Researcher: The target is endoribonuclease YbeY from an Actinomycetes bacterium: MTIEVNNSSGQLVPSQEVTSLLTFAMSALKLNPECDLNVGFIDDDYMTELHIKWMDEPGSTDVLSFPMDMPEKPGEVVTLGDIMISPTFAAVQAKTAGHSSDHEIFILATHGLLHIIGYDHADPEEERIMFALQEKIVEEWKQAQ

The starting minibinder is: MLTPEQFEAFQRIVEKHIERAIRKGSNKEKAKEFAERFKKAKDNQDAYFAIFRELLKENPEVKVYAYRR

In silico complex, binder last:
Amino acid sequence: MTIEVNNSSGQLVPSQEVTSLLTFAMSALKLNPECDLNVGFIDDDYMTELHIKWMDEPGSTDVLSFPMDMPEKPGEVVTLGDIMISPTFAAVQAKTAGHSSDHEIFILATHGLLHIIGYDHADPEEERIMFALQEKIVEEWKQAQ
Amino acid sequence: MLTPEQFEAFQRIVEKHIERAIRKGSNKEKAKEFAERFKKAKDNQDAYFAIFRELLKENPEVKVYAYRR
């Protein structure tokens, strides 16, 4: 019940900070804090298999989000879904982006949650809205620490 | 090939989707049929993934998102 974070990636990951971030994000998104959300940090081999199996796309990626239920009324408690993150892939992306691996992971976790609750970036306007929101959530969370 | 631990984790995700489809899906009987097929294949990755590919093909409402910057 709540946010569960598991790490089978073989890498050090900011599990407590991710739990704190997603708790903050759920409040900001007006989700009941009792909603269930699972986060898995996984190695690149497993991410590659998930990417192939679920999306029929070769290679690894940074995050996969698996939506389950959506609240149909305010305050409804549901199992939101699963977010799988490759910290190895995230570290490569963080280096390219010029920020820390932890910061990249924070962005990815928030991005995954936004997808679970129905945000998408299929067109440029949706992309702008979604990316602005994930930045805002991460920055506001950091300021509240 | 997934490790036994990875395969179990994969199965848990699939089981959540099947359970949801039985509870809320538009074709609950088909979801129950898939559940039985997955159960019979639980120890055989090749068979399991073949059933899984059929599941995805027949159920476009099952969604997974990847991030792209």

Modeller: All structures and outcomes here are computed predictions, not laboratory measurements.

Researcher: In the binder's first helix, A9 only grazes target Y46. What does A9I do?

Modeller: Predicted affinity falls. The variant cannot be placed reliably on the target, so no contacts explain why.

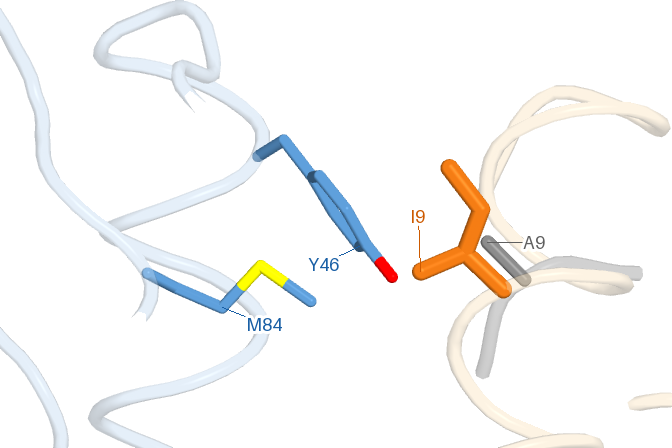
A9I beside target Y46 and M84, with the old side chain gray, the new one orange and target residues blue. The close-ups each come from a single predicted structure, whose polar contacts are dashed; the description keeps to bonds found in a majority of the models.

Researcher: F52, in the binder's third helix, rests against target K53 and W54. What about F52R?

Modeller: It is predicted to bind far more weakly, with no dependable pose. Losing the aromatic ring and bringing positive charge near K53 may both hurt.

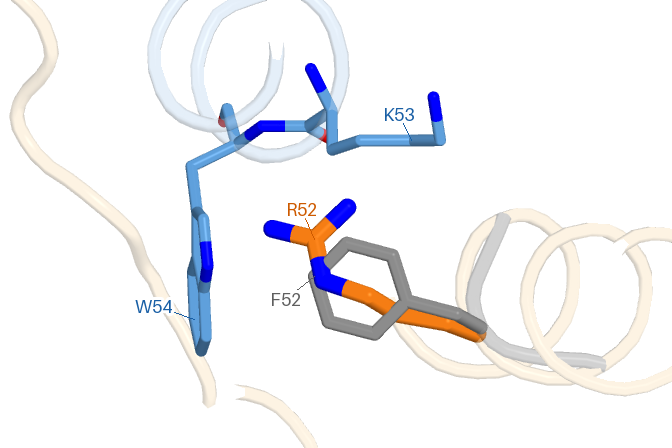
F52R laid onto the earlier design's pose, with target K53 and W54.

Researcher: Binder H17 touches target W54 and M68 from the first helix. How does H17V fare?

Modeller: The replacement is predicted to be neutral and is not kept. Valine retains only M68. Among other shifts, binder M1 gains a backbone hydrogen bond to target E49 and binder F10 reaches target F66, perhaps offsetting the losses.

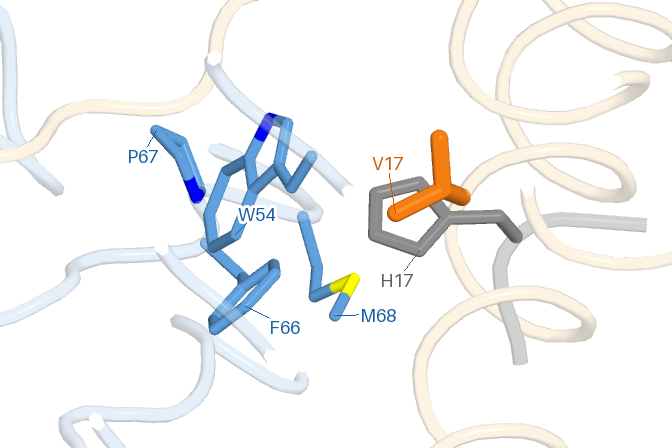
H17V with target W54, F66, P67 and M68.

Researcher: And F49W, where the binder's third helix meets target K53?

Modeller: That gives a poorer predicted binder. Its placement is uncertain, so crowding by the larger ring is only a guess.

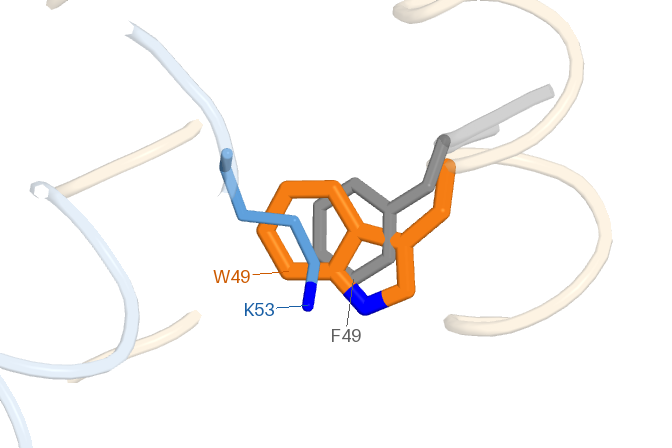
F49W beside target K53.

Researcher: Binder L2, in the opening loop, lies against target Y46 and E49. What happens with L2H?

Modeller: Predicted affinity falls sharply, and no convincing pose emerges. The more polar histidine may cover Y46 less well than leucine.

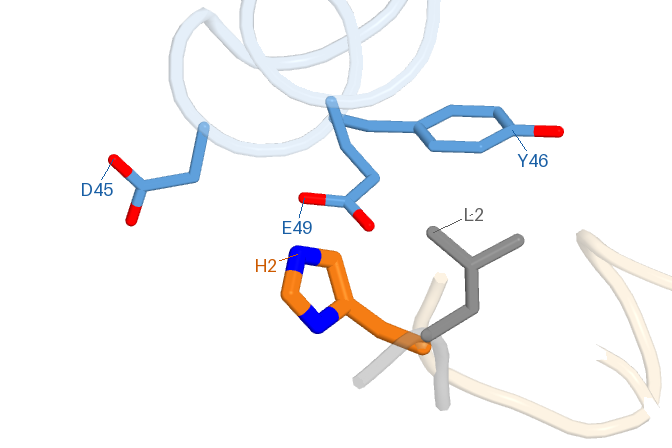
L2H with target D45, Y46 and E49.

Researcher: In the first helix, binder R20 touches target M68, hydrogen-bonds to its backbone and forms a salt bridge with target D69. What about R20W?

Modeller: Predicted affinity is about unchanged, so the incumbent stays. Tryptophan keeps the M68 interactions and leans on D69, which may compensate for the lost salt bridge.

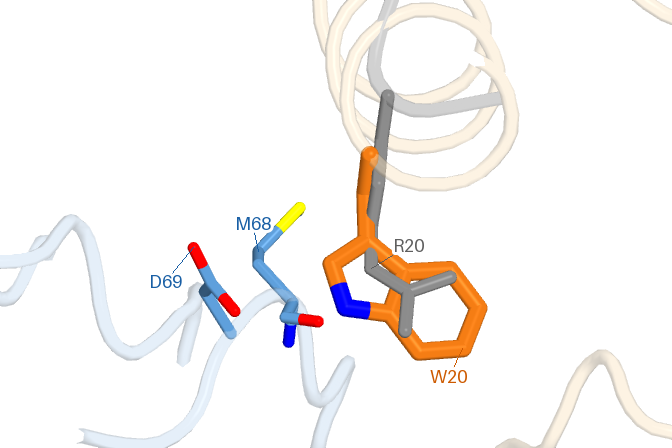
R20W with target M68 and D69.

Researcher: On the same helix, binder V14 contacts target W54. What does V14Y do?

Modeller: It is a much poorer predicted binder, without a trustworthy pose. Tyrosine may be too bulky for the space beside W54.

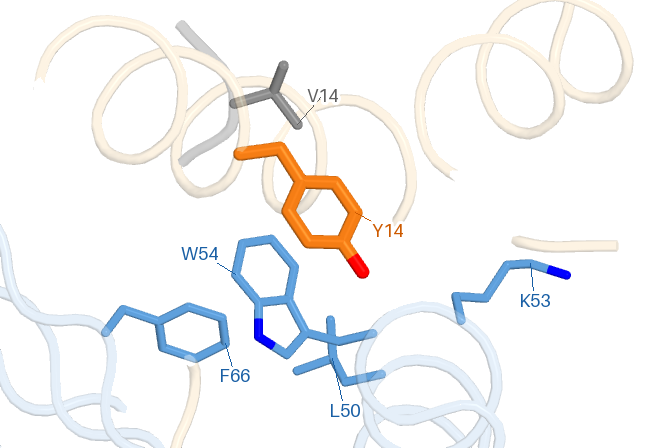
V14Y with target L50, K53, W54 and F66.

Researcher: What about A9E, at the binder alanine that grazes target Y46?

Modeller: Predicted affinity rises, and this variant becomes the incumbent. Glutamate lies against target Y46 and M84 and hydrogen-bonds to Y46, while binder F10 loses its backbone bond to that tyrosine. Glutamate's ability to accept a hydrogen bond, which isoleucine lacks, probably helps.

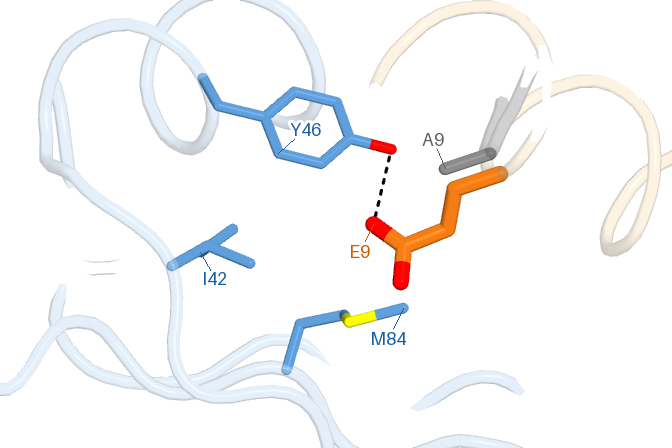
A9E with target I42, Y46 and M84.

Researcher: Nearby, binder Q6 touches target Y46 and makes a backbone hydrogen bond to it. How does Q6I compare?

Modeller: It is predicted to bind much more weakly than the incumbent. Isoleucine touches target I42 and Y46, but the backbone bond disappears, as does binder E9's hold on Y46. New contacts from the binder's N-terminus apparently cannot replace that polar network.

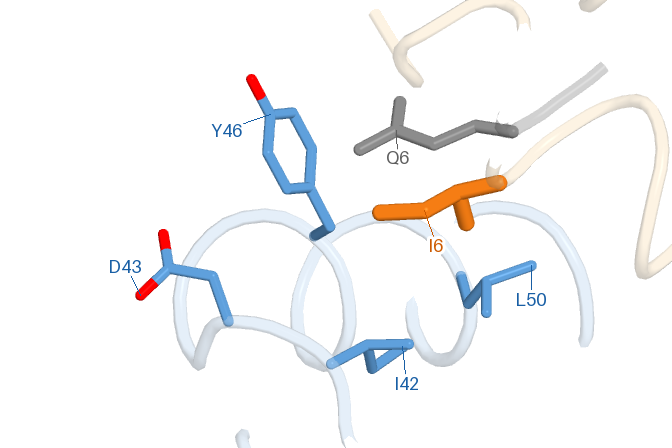
Q6I with target I42, D43, Y46 and L50.

Researcher: Binder L56 meets target W54 from the third helix. What follows from L56Y?

Modeller: The replacement is predicted to be deleterious. Tyrosine still touches W54, but binder H17 and V62 no longer do, and binder E9 loses packing against target Y46. Despite gains elsewhere, the ring seems to disturb the fit around W54.

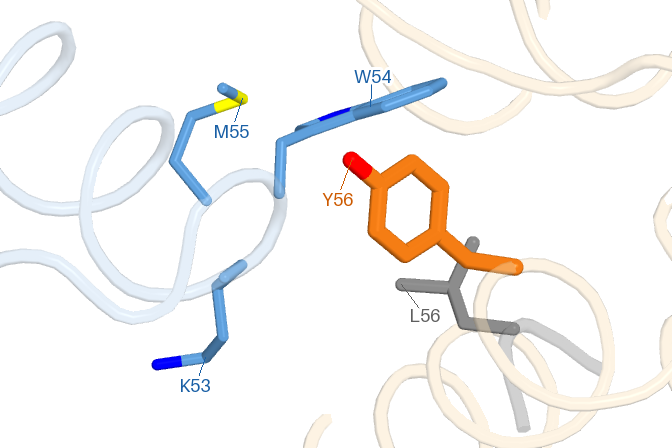
L56Y with target K53, W54 and M55.

Researcher: In the binder's C-terminal loop, V64 contacts target W54, M55, L64 and F66. And V64A?

Modeller: It is predicted to bind more tightly and is carried forward with A9E. Alanine keeps only W54 and F66, so the contacts do not explain the gain. Perhaps a smaller side chain lets the loop settle more easily.

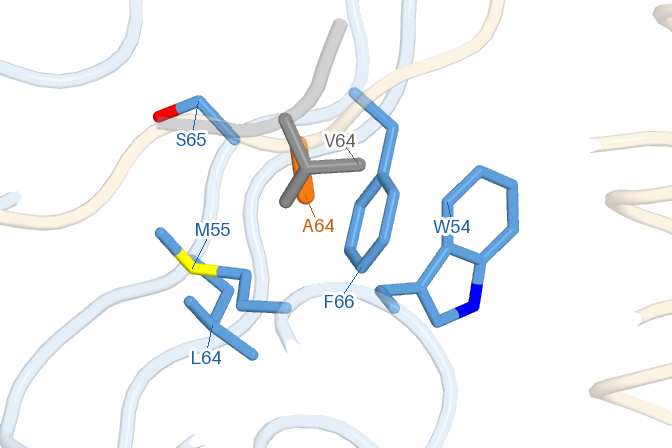
V64A with target W54, M55, L64, S65 and F66.

Researcher: Binder F49 rests on target K53. What does F49L do?

Modeller: Predicted affinity falls. Leucine still reaches K53, but binder E9 loses its hydrogen bond to target Y46. Since tryptophan also fares worse, phenylalanine's size and shape may suit this position.

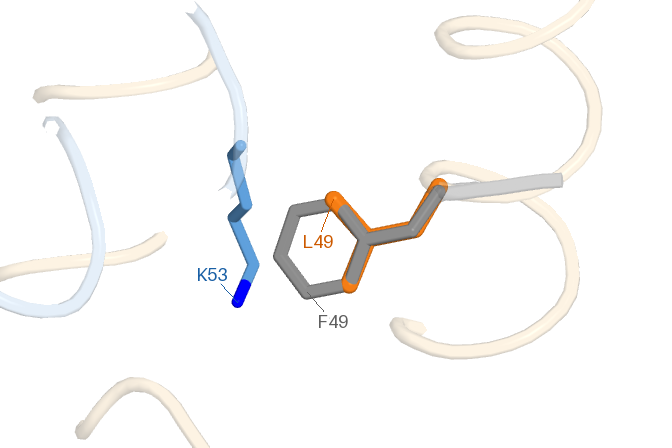
F49L beside target K53.

Researcher: Binder A66, in the C-terminal loop, touches target M55. What about A66K?

Modeller: This replacement is predicted to be beneficial and joins the incumbent. Lysine keeps M55 while adding a hydrogen bond to target H51 and a salt bridge to target E57. Its long, positively charged side chain likely helps by reaching partners that alanine cannot.

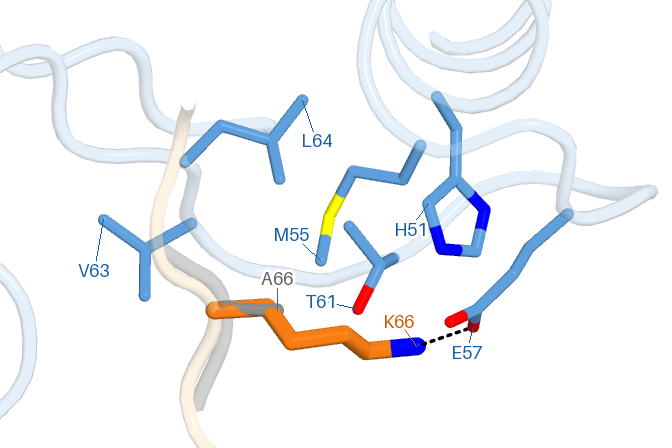
A66K with target H51, M55, E57, T61, V63 and L64.

Researcher: How does L56F fare, at the binder leucine against target W54?

Modeller: Predicted affinity falls steeply. Phenylalanine hardly meets W54. Together with the tyrosine result, this suggests that aromatic rings fit here less well than leucine.

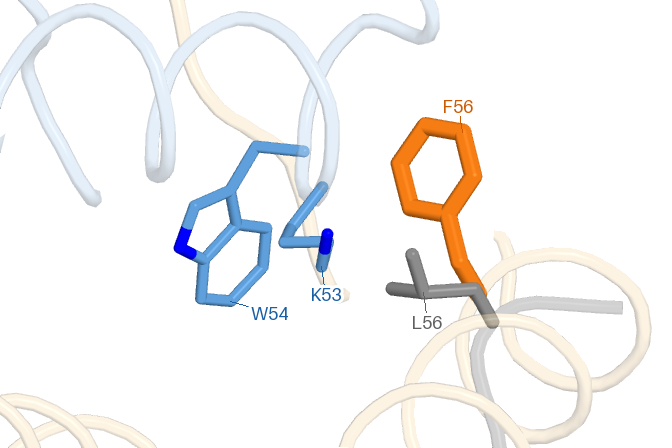
L56F with target K53 and W54.

Researcher: Binder E9 contacts target Y46 and M84, with a hydrogen bond to Y46. What happens with E9F?

Modeller: It is a poorer predicted binder. Phenylalanine touches the same residues but cannot make the hydrogen bond. As with isoleucine, hydrophobic bulk alone seems insufficient here.

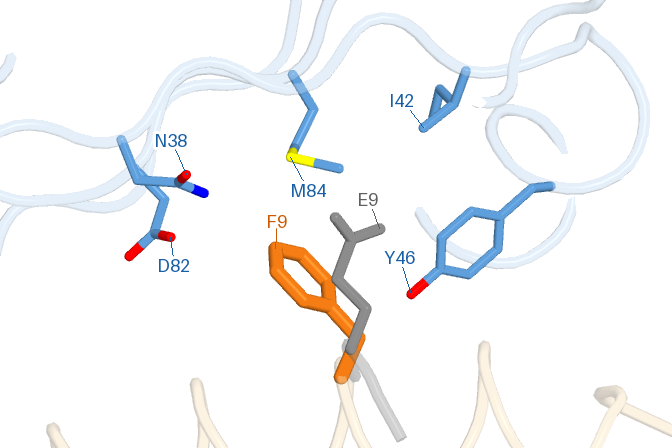
E9F with target N38, I42, Y46, D82 and M84.

Researcher: In the incumbent's first helix, I13 sits against target W54 and F66. And I13V?

Modeller: The variant is predicted to bind more weakly. Valine keeps W54 but loses F66, probably because it is shorter. A new backbone hydrogen bond from binder M1 to target E49 appears not to compensate.

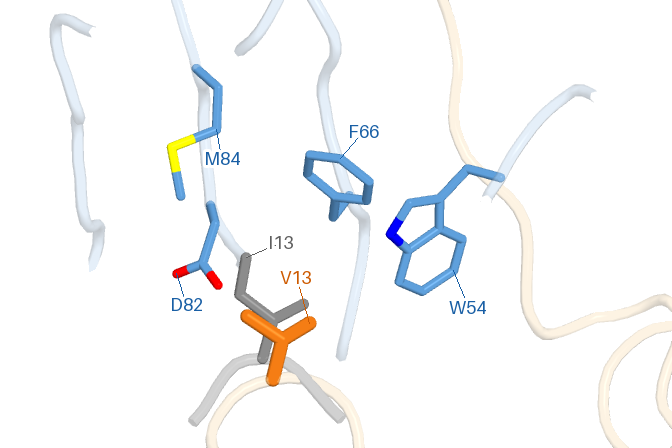
I13V with target W54, F66, D82 and M84.

Researcher: Binder K66 engages target H51, M55 and E57. What does K66V do?

Modeller: It is predicted to be strongly deleterious. Valine retains M55 but forms neither the H51 hydrogen bond nor the E57 salt bridge, supporting the idea that lysine's charged tip is what matters.

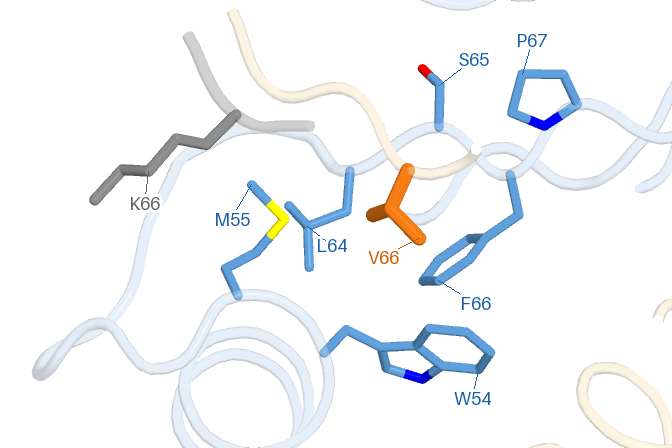
K66V, with the old binder laid onto the new pose, beside target W54, M55, L64, S65, F66 and P67.

Researcher: Which design comes out best overall?

Modeller: The one carrying A9E, V64A and A66K. It is a far better predicted binder than the starting design, and its interface is modelled with confidence.

Its sequence is: MLTPEQFEEFQRIVEKHIERAIRKGSNKEKAKEFAERFKKAKDNQDAYFAIFRELLKENPEVKAYKYRR

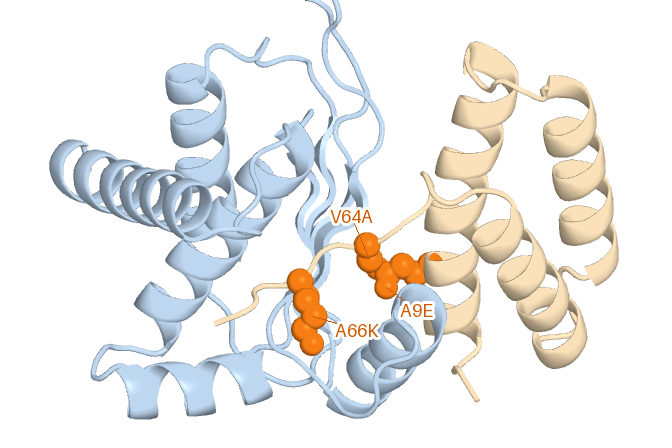
The whole final complex, with the target pale blue, the binder pale orange and side chains that differ from the start as orange spheres.

Researcher: What does this target want from a binder?

Modeller: The predictions favor closely fitted hydrophobic side chains around target K53, W54 and F66: binder I13, F49, F52 and L56, with a small alanine at 64. Around target Y46, they favor binder L2 and the hydrogen-bonding Q6 and E9. At binder position 66, they favor a long, positive side chain that reaches target H51 and E57.

Binder F10, Y65 and Y67 also line the modelled interface, and basic binder residues pair with target D69, E72, D82 and E104. Of these binder residues only R20 is varied, and it tolerates tryptophan, much as H17 tolerates valine.

On the binder, the predictions argue against larger aromatic residues at 14, 49 and 56, smaller side chains at 13 and 49, histidine at 2, arginine at 52, and hydrophobic replacements for the polar residues at 6, 9 and 66.